Client: The target is a bacterial ParE-like toxin domain protein, from a type II toxin-antitoxin system.

Target sequence: MVEISVQQMPAFKKAYKKLPRSHQLLVNNAIKAIIEHPQLGEEKKGDLSGIYVYKFKVNHQEFLLAYEWCEVQRLLLALGVHENFYRDLKRQINR

Starting nanobody: QVQLQESGGGLVQPGGSLRLSCAASGDIFSLNAMGWYRQAPGHQRELVAVKRSSGSTDYTESVKGRFTISRDNARKMVYLQMNSLKPEDTAVYYCNAVLVLPGMTEEDGFHYWGQGTQVTVSS

Structure prediction before any mutation:
């Protein structure tokens, strides 16, 4: 029996922890969506090849959830709003 | 998706015993808790027993000393040994599993449910 692991990078944990509880509950719905159906996000190209980004609304604001996945893993990379999200994500993976 | 399948229910006389089993299959995550709830006609579903991956257990007061939960984490199985059964234990018993990510509470975790197995305690 192959077990699927769900892991979180430090950037994701920090962003999630800073959110108010009401936003965390809405973000939890997005996390559930991509851990169960990881192809829902848009696969990125170029410097972000292999990374998926899932867009969703928290009240009136669009949030982005960056992740990687394979048959046995869901890796949550980053969470944020569109401003500076991709710049920060590229810095995170290019170190 | 996680799928849960219960077995072991049935009809038993007061004072008797039954052992319930529940198997998790499908897209198996590292489940933080597995356990049993029950629902009698006209009542809300209530916790019976839970076994966490930490080893901690909780039981509802009315079953303490009579029911024992056990868990095989490698096979994603949970069992409920029910002894000294009483008519008040009559209910549909549901298997439950919970995936809790860091930063979530168990209440806010992802709950998965089986279809239920009937336990009837009657003369």
């Amino acid at each position: 029996m192959v077990e699927i692991s769900v892991q979180q990078m430090p950037a994701f944990k920090k962003a999630y922890k800073k959110l108010p509880r009401s936003h965390q509950l809405l973000v939890n719905n997005a996390i559930k969506a991509i851990i169960e159906h990881p192809q829902l996000g848009e696969e990125k190209k170029g410097d972000l090849s292999g990374i998926y980004v899932y867009k969703f609304k928290v009240n009136h604001q669009e949030f982005l959830l960056a992740y990687e996945w394979c048959e046995v893993q869901r890796l949550l990379l980053a969470l944020g709003v569109h401003e500076n999200f991709y710049r920060d994500l590229k810095r995170q993976i290019n170190r | 998706q996680v799928q849960l399948q219960e077995s072991g229910g049935g009809l038993v006389q007061p004072g008797g015993s039954l052992r319930l089993s529940c198997a998790a299959s499908g897209d198996i995550f590292s489940l933080n808790a597995m356990g049993w709830y029950r629902q009698a006609p006209g009542h809300q579903r209530e916790l019976v027993a839970v076994k966490r991956s930490s080893g901690s257990t909780d039981y509802t007061e009315s079953v303490k000393g009579r029911f024992t939960i056990s868990r095989d984490n490698a096979r994603k199985m949970v069992y409920l040994q029910m002894n000294s059964l009483k008519p008040e234990d009559t209910a549909v018993y549901y298997c439950n599993a919970v995936l809790v990510l860091p930063g979530m509470t168990e209440e806010d975790g992802f709950h998965y449910w089986g279809q239920g197995t009937q336990v009837t305690v009657s003369s």

Consultant: Every structure and effect on binding here is computed, not measured.

Client: Numbering each chain sequentially, what about histidine in place of both Pro102 and Met104 in the nanobody's CDR3?

Consultant: Pro102 makes a backbone hydrogen bond to target Gln8, and Met104 rests against target Asn28. The variant scores far below the starting design, which remains our reference. No reliable binding arrangement emerges. Two polar rings may suit this loop poorly, but their effects cannot be separated.

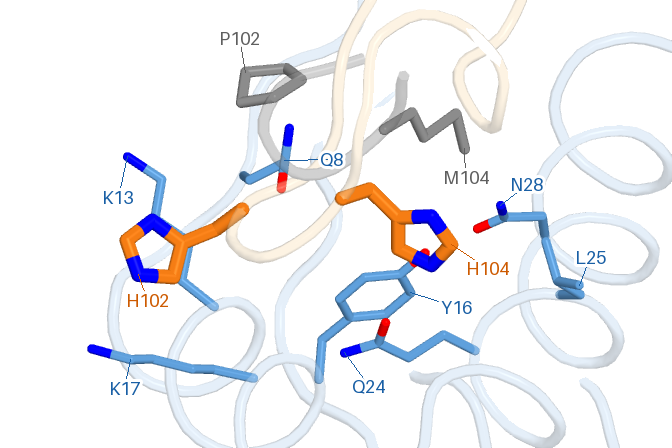
Histidine in place of Pro102 and Met104 near target Gln8 and Asn28, with old side chains gray, new ones orange and target residues blue. Here and below, any dashes link polar atoms that lie close in one sampled model; the text goes by what most predictions agree on, which may be fewer bonds.

Client: And arginine in place of Ile28 in CDR1, with valine in place of Leu99 in CDR3?

Consultant: Ile28 touches target Met1 and pairs backbones with target Ile4; Leu99 only grazes target Ile35. These substitutions are expected to reduce affinity. The model cannot place the variant with confidence. Charge beside a methionine, or a shorter side chain at 99, could be responsible.

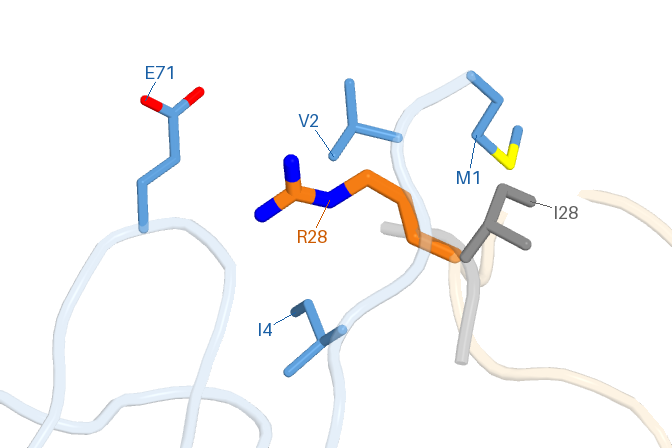
Arginine in place of Ile28, near target Met1 and Ile4.

Client: Tyrosine in place of Ser30, plus methionine in place of Asp108?

Consultant: Ser30, in CDR1, hydrogen-bonds to target Glu3. Asp108, in CDR3, forms a salt bridge with target Arg21 and touches Leu25. The pair is predicted to be harmful. The binding geometry becomes uncertain, perhaps because methionine cannot pair with arginine's charge, or because tyrosine is too bulky.

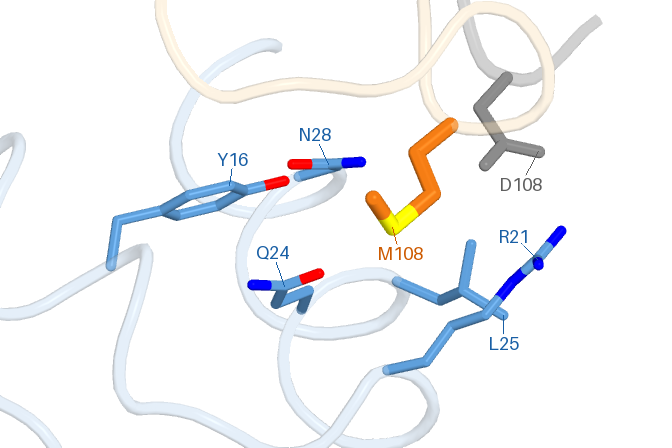
Methionine in place of Asp108, near target Arg21 and Leu25.

Client: What about only lysine in place of Ser30?

Consultant: Starting again from serine's hydrogen bond to target Glu3, this scores about level with the reference and is not kept. Lysine lies against Glu3 without forming a salt bridge, so the serine's bond seems replaceable.

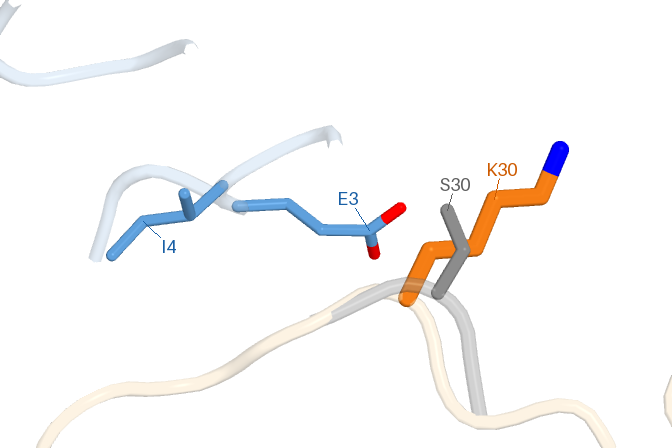
Lysine in place of Ser30, near target Glu3 and Ile4.

Client: Glutamine in place of Phe110?

Consultant: This CDR3 ring covers Ile31, Lys32 and Ile35 on a target helix. By the model, the variant is far less likely to bind. It finds no dependable position, suggesting that a polar amide cannot replace nonpolar cover over those isoleucines.

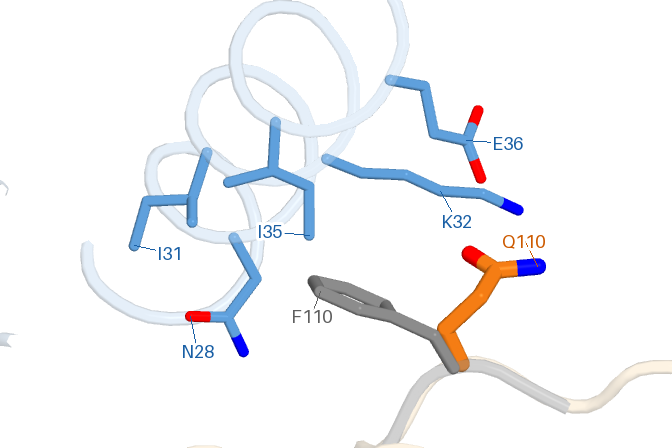
Glutamine in place of Phe110, overlaid on the reference pose near target Ile31, Lys32 and Ile35.

Client: Serine in place of Ala33, with isoleucine in place of Pro102?

Consultant: Ala33, in CDR1, has no lasting target contact, while Pro102 has its backbone bond to target Gln8. The change is predicted to be harmless but no improvement, so the reference stands. Ser33 also stays clear, and Ile102 trades the bond for contact with target Lys13. Proline is apparently not essential.

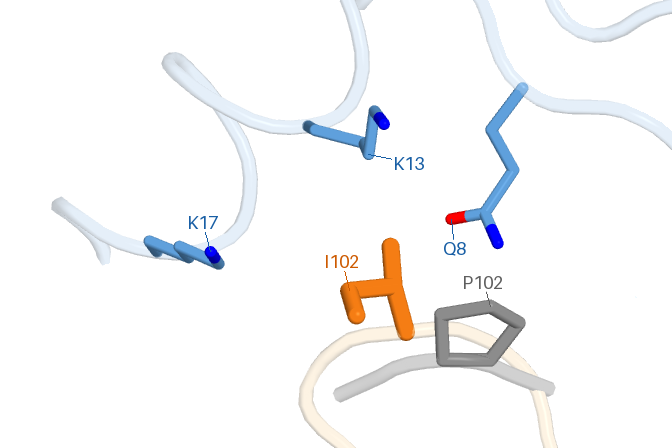
Isoleucine in place of Pro102, near target Gln8 and Lys13.

Client: Leucine in place of Ile28, and isoleucine in place of Phe110?

Consultant: Ile28 meets target Met1 and Ile4; Phe110 spans target Ile31, Lys32 and Ile35. Together they are expected to enhance affinity, and this becomes the reference. Leu28 keeps the same contacts, while Ile110 holds Ile31 and Lys32 but not Ile35. Binder Met104 now reaches target Tyr16, and Asp108 adds packing against target Arg21 and a backbone bond to Asn28. A smaller hydrophobic residue may let CDR3 settle closer, though neither substitution can take sole credit.

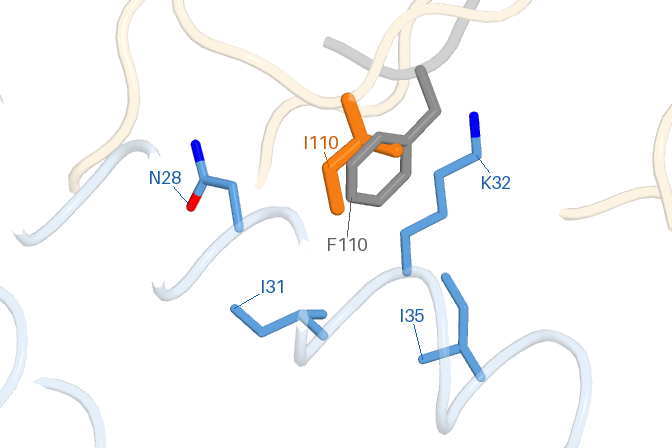
Isoleucine in place of Phe110, near target Ile31, Lys32 and Ile35.

Client: Aspartate in place of Gly109?

Consultant: That CDR3 glycine just brushes target Asn28. The variant scores far below the reference, and no trustworthy complex forms in the model. There may be no room for a charged side chain, or the loop may need glycine's backbone freedom.

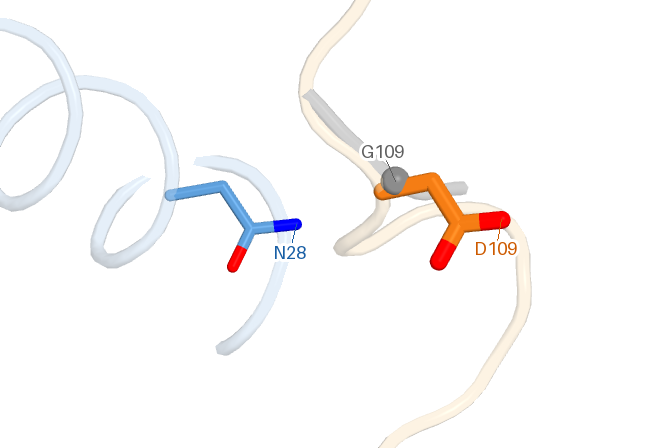
Aspartate in place of Gly109, overlaid on the reference pose near target Asn28.

Client: Histidine in place of Leu28?

Consultant: Leu28 leans on target Met1 and bonds to the backbone of Ile4. Predicted affinity is about unchanged, so leucine stays. Histidine preserves both contacts and also touches target Glu3. Backbone pairing can survive a different side chain, which may explain the tolerance.

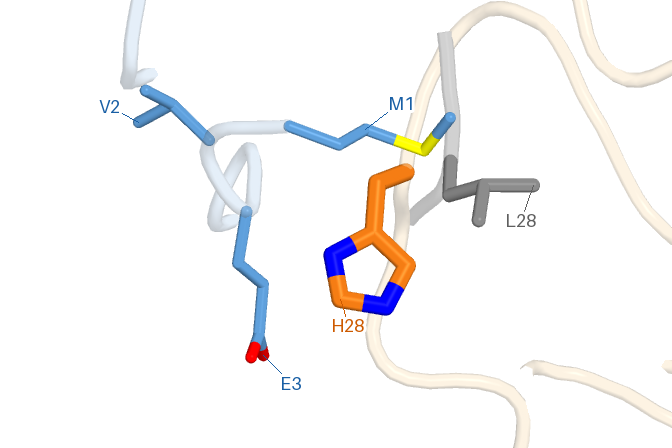
Histidine in place of Leu28, near target Met1 and Glu3.

Client: Glycine in place of Ser54, with tyrosine in place of Ile110?

Consultant: Ser54, in CDR2, has no persistent target contact; Ile110 sits against target Ile31 and Lys32. The combination is predicted to be very harmful, leaving the binding mode unresolved. Since phenylalanine fits at 110 in the starting design, tyrosine's hydroxyl is a suspect, although the glycine may contribute.

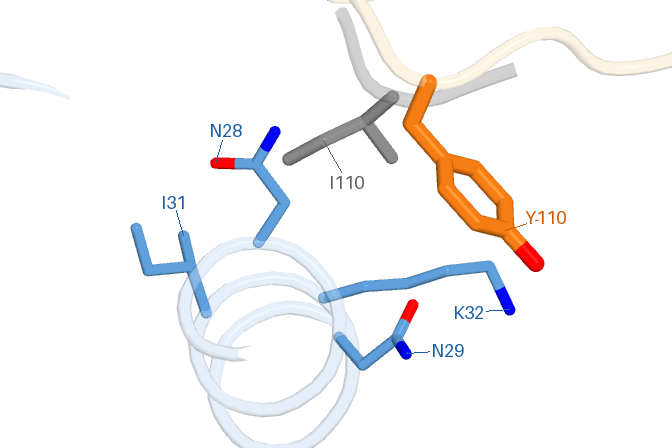
Tyrosine in place of Ile110, near target Ile31 and Lys32.

Client: And serine in place of Ile110, by itself?

Consultant: Here the same packing against target Ile31 and Lys32 is in question. Serine is expected to reduce affinity sharply, and the model settles on no convincing placement. As with glutamine, the likely cause is lost hydrophobic contact.

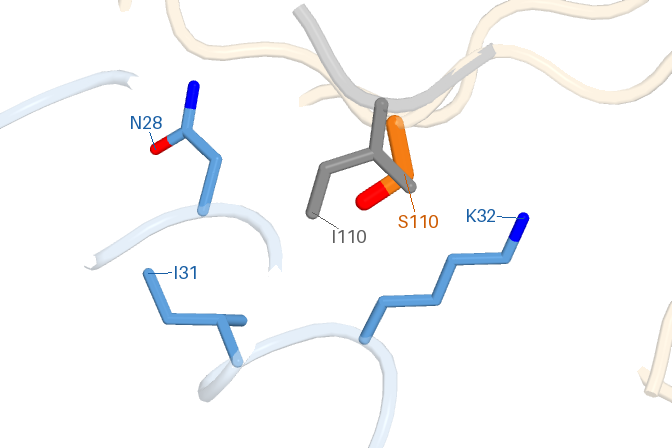
Serine in place of Ile110, overlaid on the reference pose near target Ile31 and Lys32.

Client: Leucine in place of Pro102, and asparagine in place of Gly103?

Consultant: In this reference, Pro102 touches target Lys13 and Gly103 skims target Tyr16. The variant scores below it. Leu102 keeps Lys13 and Asn103 reaches target Lys17, but binder Asp108 loses packing against target Arg21, and binder Tyr112 loses its hydrogen bond to target Glu36. The substitutions may shift the whole loop.

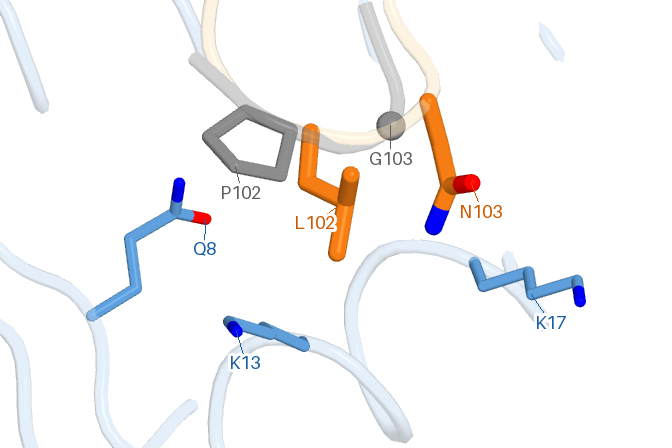
Leucine in place of Pro102 and asparagine in place of Gly103, near target Lys13 and Lys17.

Client: Phenylalanine in place of Tyr112?

Consultant: This CDR3 tyrosine lies along target Lys32 and hydrogen-bonds to Glu36. The variant is more likely to bind, by the model, and becomes the reference. Phe112 packs against both residues. An exposed hydrogen bond competes with water, so ring contact may be worth more here.

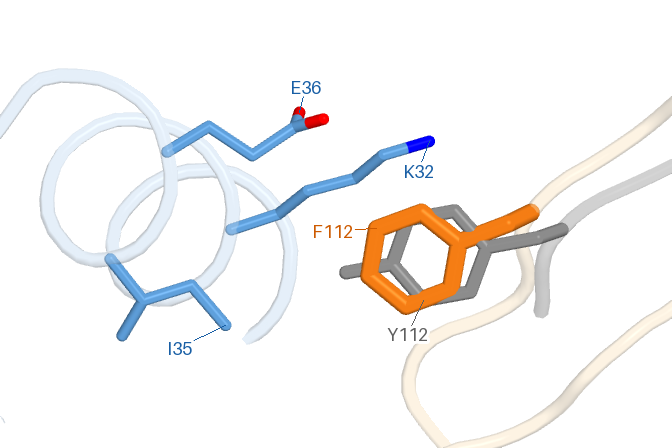
Phenylalanine in place of Tyr112, near target Lys32 and Glu36.

Client: Asparagine in place of Asp27, with leucine in place of Asp108?

Consultant: Asp27, in CDR1, touches target Ile4. Asp108 has its salt bridge to target Arg21, contact with Leu25 and backbone bond to Asn28. This scores far below the reference. Both new residues keep their neighbours, but the salt bridge disappears, as does a backbone bond from binder Ser30 to target Glu3. The lost charge pair is a plausible cause, consistent with the methionine variant, though neither isolates it.

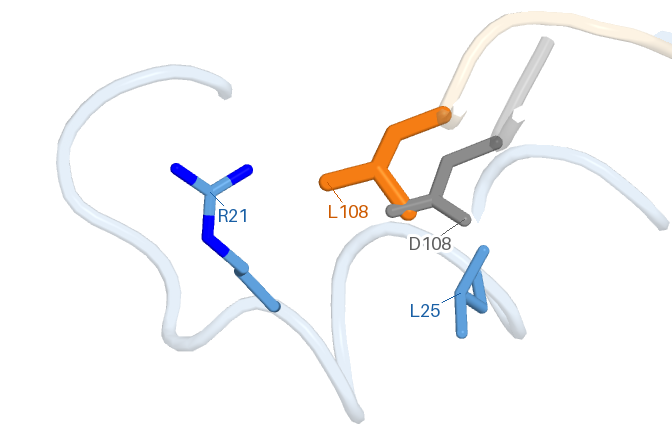
Leucine in place of Asp108, near target Arg21 and Leu25.

Client: Isoleucine in place of Leu28, plus lysine in place of Arg52?

Consultant: Leu28 contacts target Met1 and Ile4, while Arg52, in CDR2, makes no regular target contact. The pair is predicted to be strongly harmful. Yet Ile28 keeps both contacts, Lys52 stays off the target, and framework Lys76 gains a salt bridge to target Glu3. The contacts do not explain this result.

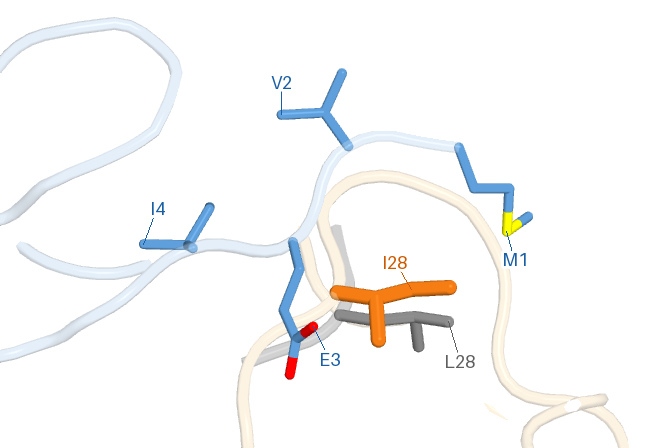
Isoleucine in place of Leu28, near target Met1 and Ile4.

Client: Lysine in place of Ser30, with isoleucine in place of Leu99?

Consultant: Ser30 now hydrogen-bonds to target Glu3 and pairs backbones with Ile4; Leu99 touches target Val6. The variant scores above the reference and replaces it. Lys30 retains only the backbone pairing, Ile99 keeps Val6, and binder Phe29 gains contact with target Glu36. Lysine alone made little difference earlier, hinting at isoleucine's shape, but that was on another background.

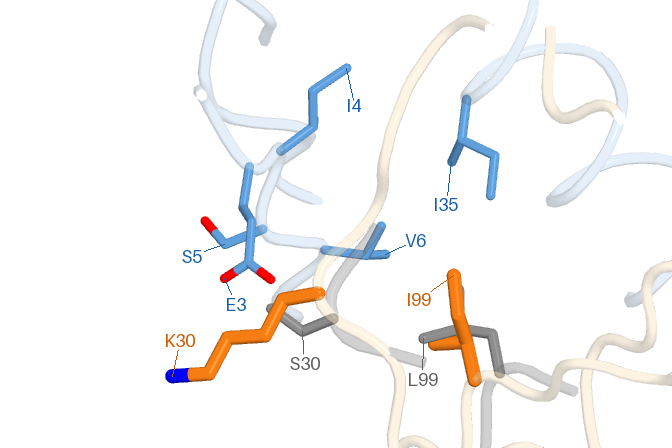
Lysine in place of Ser30 and isoleucine in place of Leu99, near target Glu3, Ile4 and Val6.

Client: Which design comes out best overall?

Consultant: That last variant, carrying Leu28, Lys30, Ile99, Ile110 and Phe112. It scores far above the start, with a confidently predicted interface.

Final sequence: QVQLQESGGGLVQPGGSLRLSCAASGDLFKLNAMGWYRQAPGHQRELVAVKRSSGSTDYTESVKGRFTISRDNARKMVYLQMNSLKPEDTAVYYCNAVIVLPGMTEEDGIHFWGQGTQVTVSS

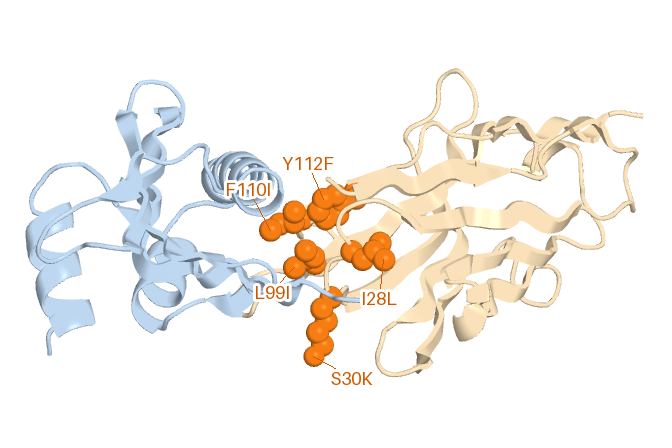
The final complex, with the target pale blue, the nanobody pale orange and side chains differing from the start as orange spheres.

Client: So what does this target want from a binder?

Consultant: The predictions favor gripping a strand and a helix together. On the strand, binder residues 28 and 30 pair backbones with target Ile4 and tolerate some side-chain variety, while hydrophobic Phe29, Ile99 and Leu101 cover target Val6. On the helix, they favor a nonpolar residue at 110 against target Ile31 and Lys32, and phenylalanine at 112 against Lys32 and Glu36. They also support keeping aspartate at 108, opposite target Arg21, and glycine at 109.

The clearest things to avoid are polar residues at 110 and aspartate at 109. Removing the charge at 108, or changing Gly103 or Met104, also looks risky, though that evidence comes only from paired substitutions.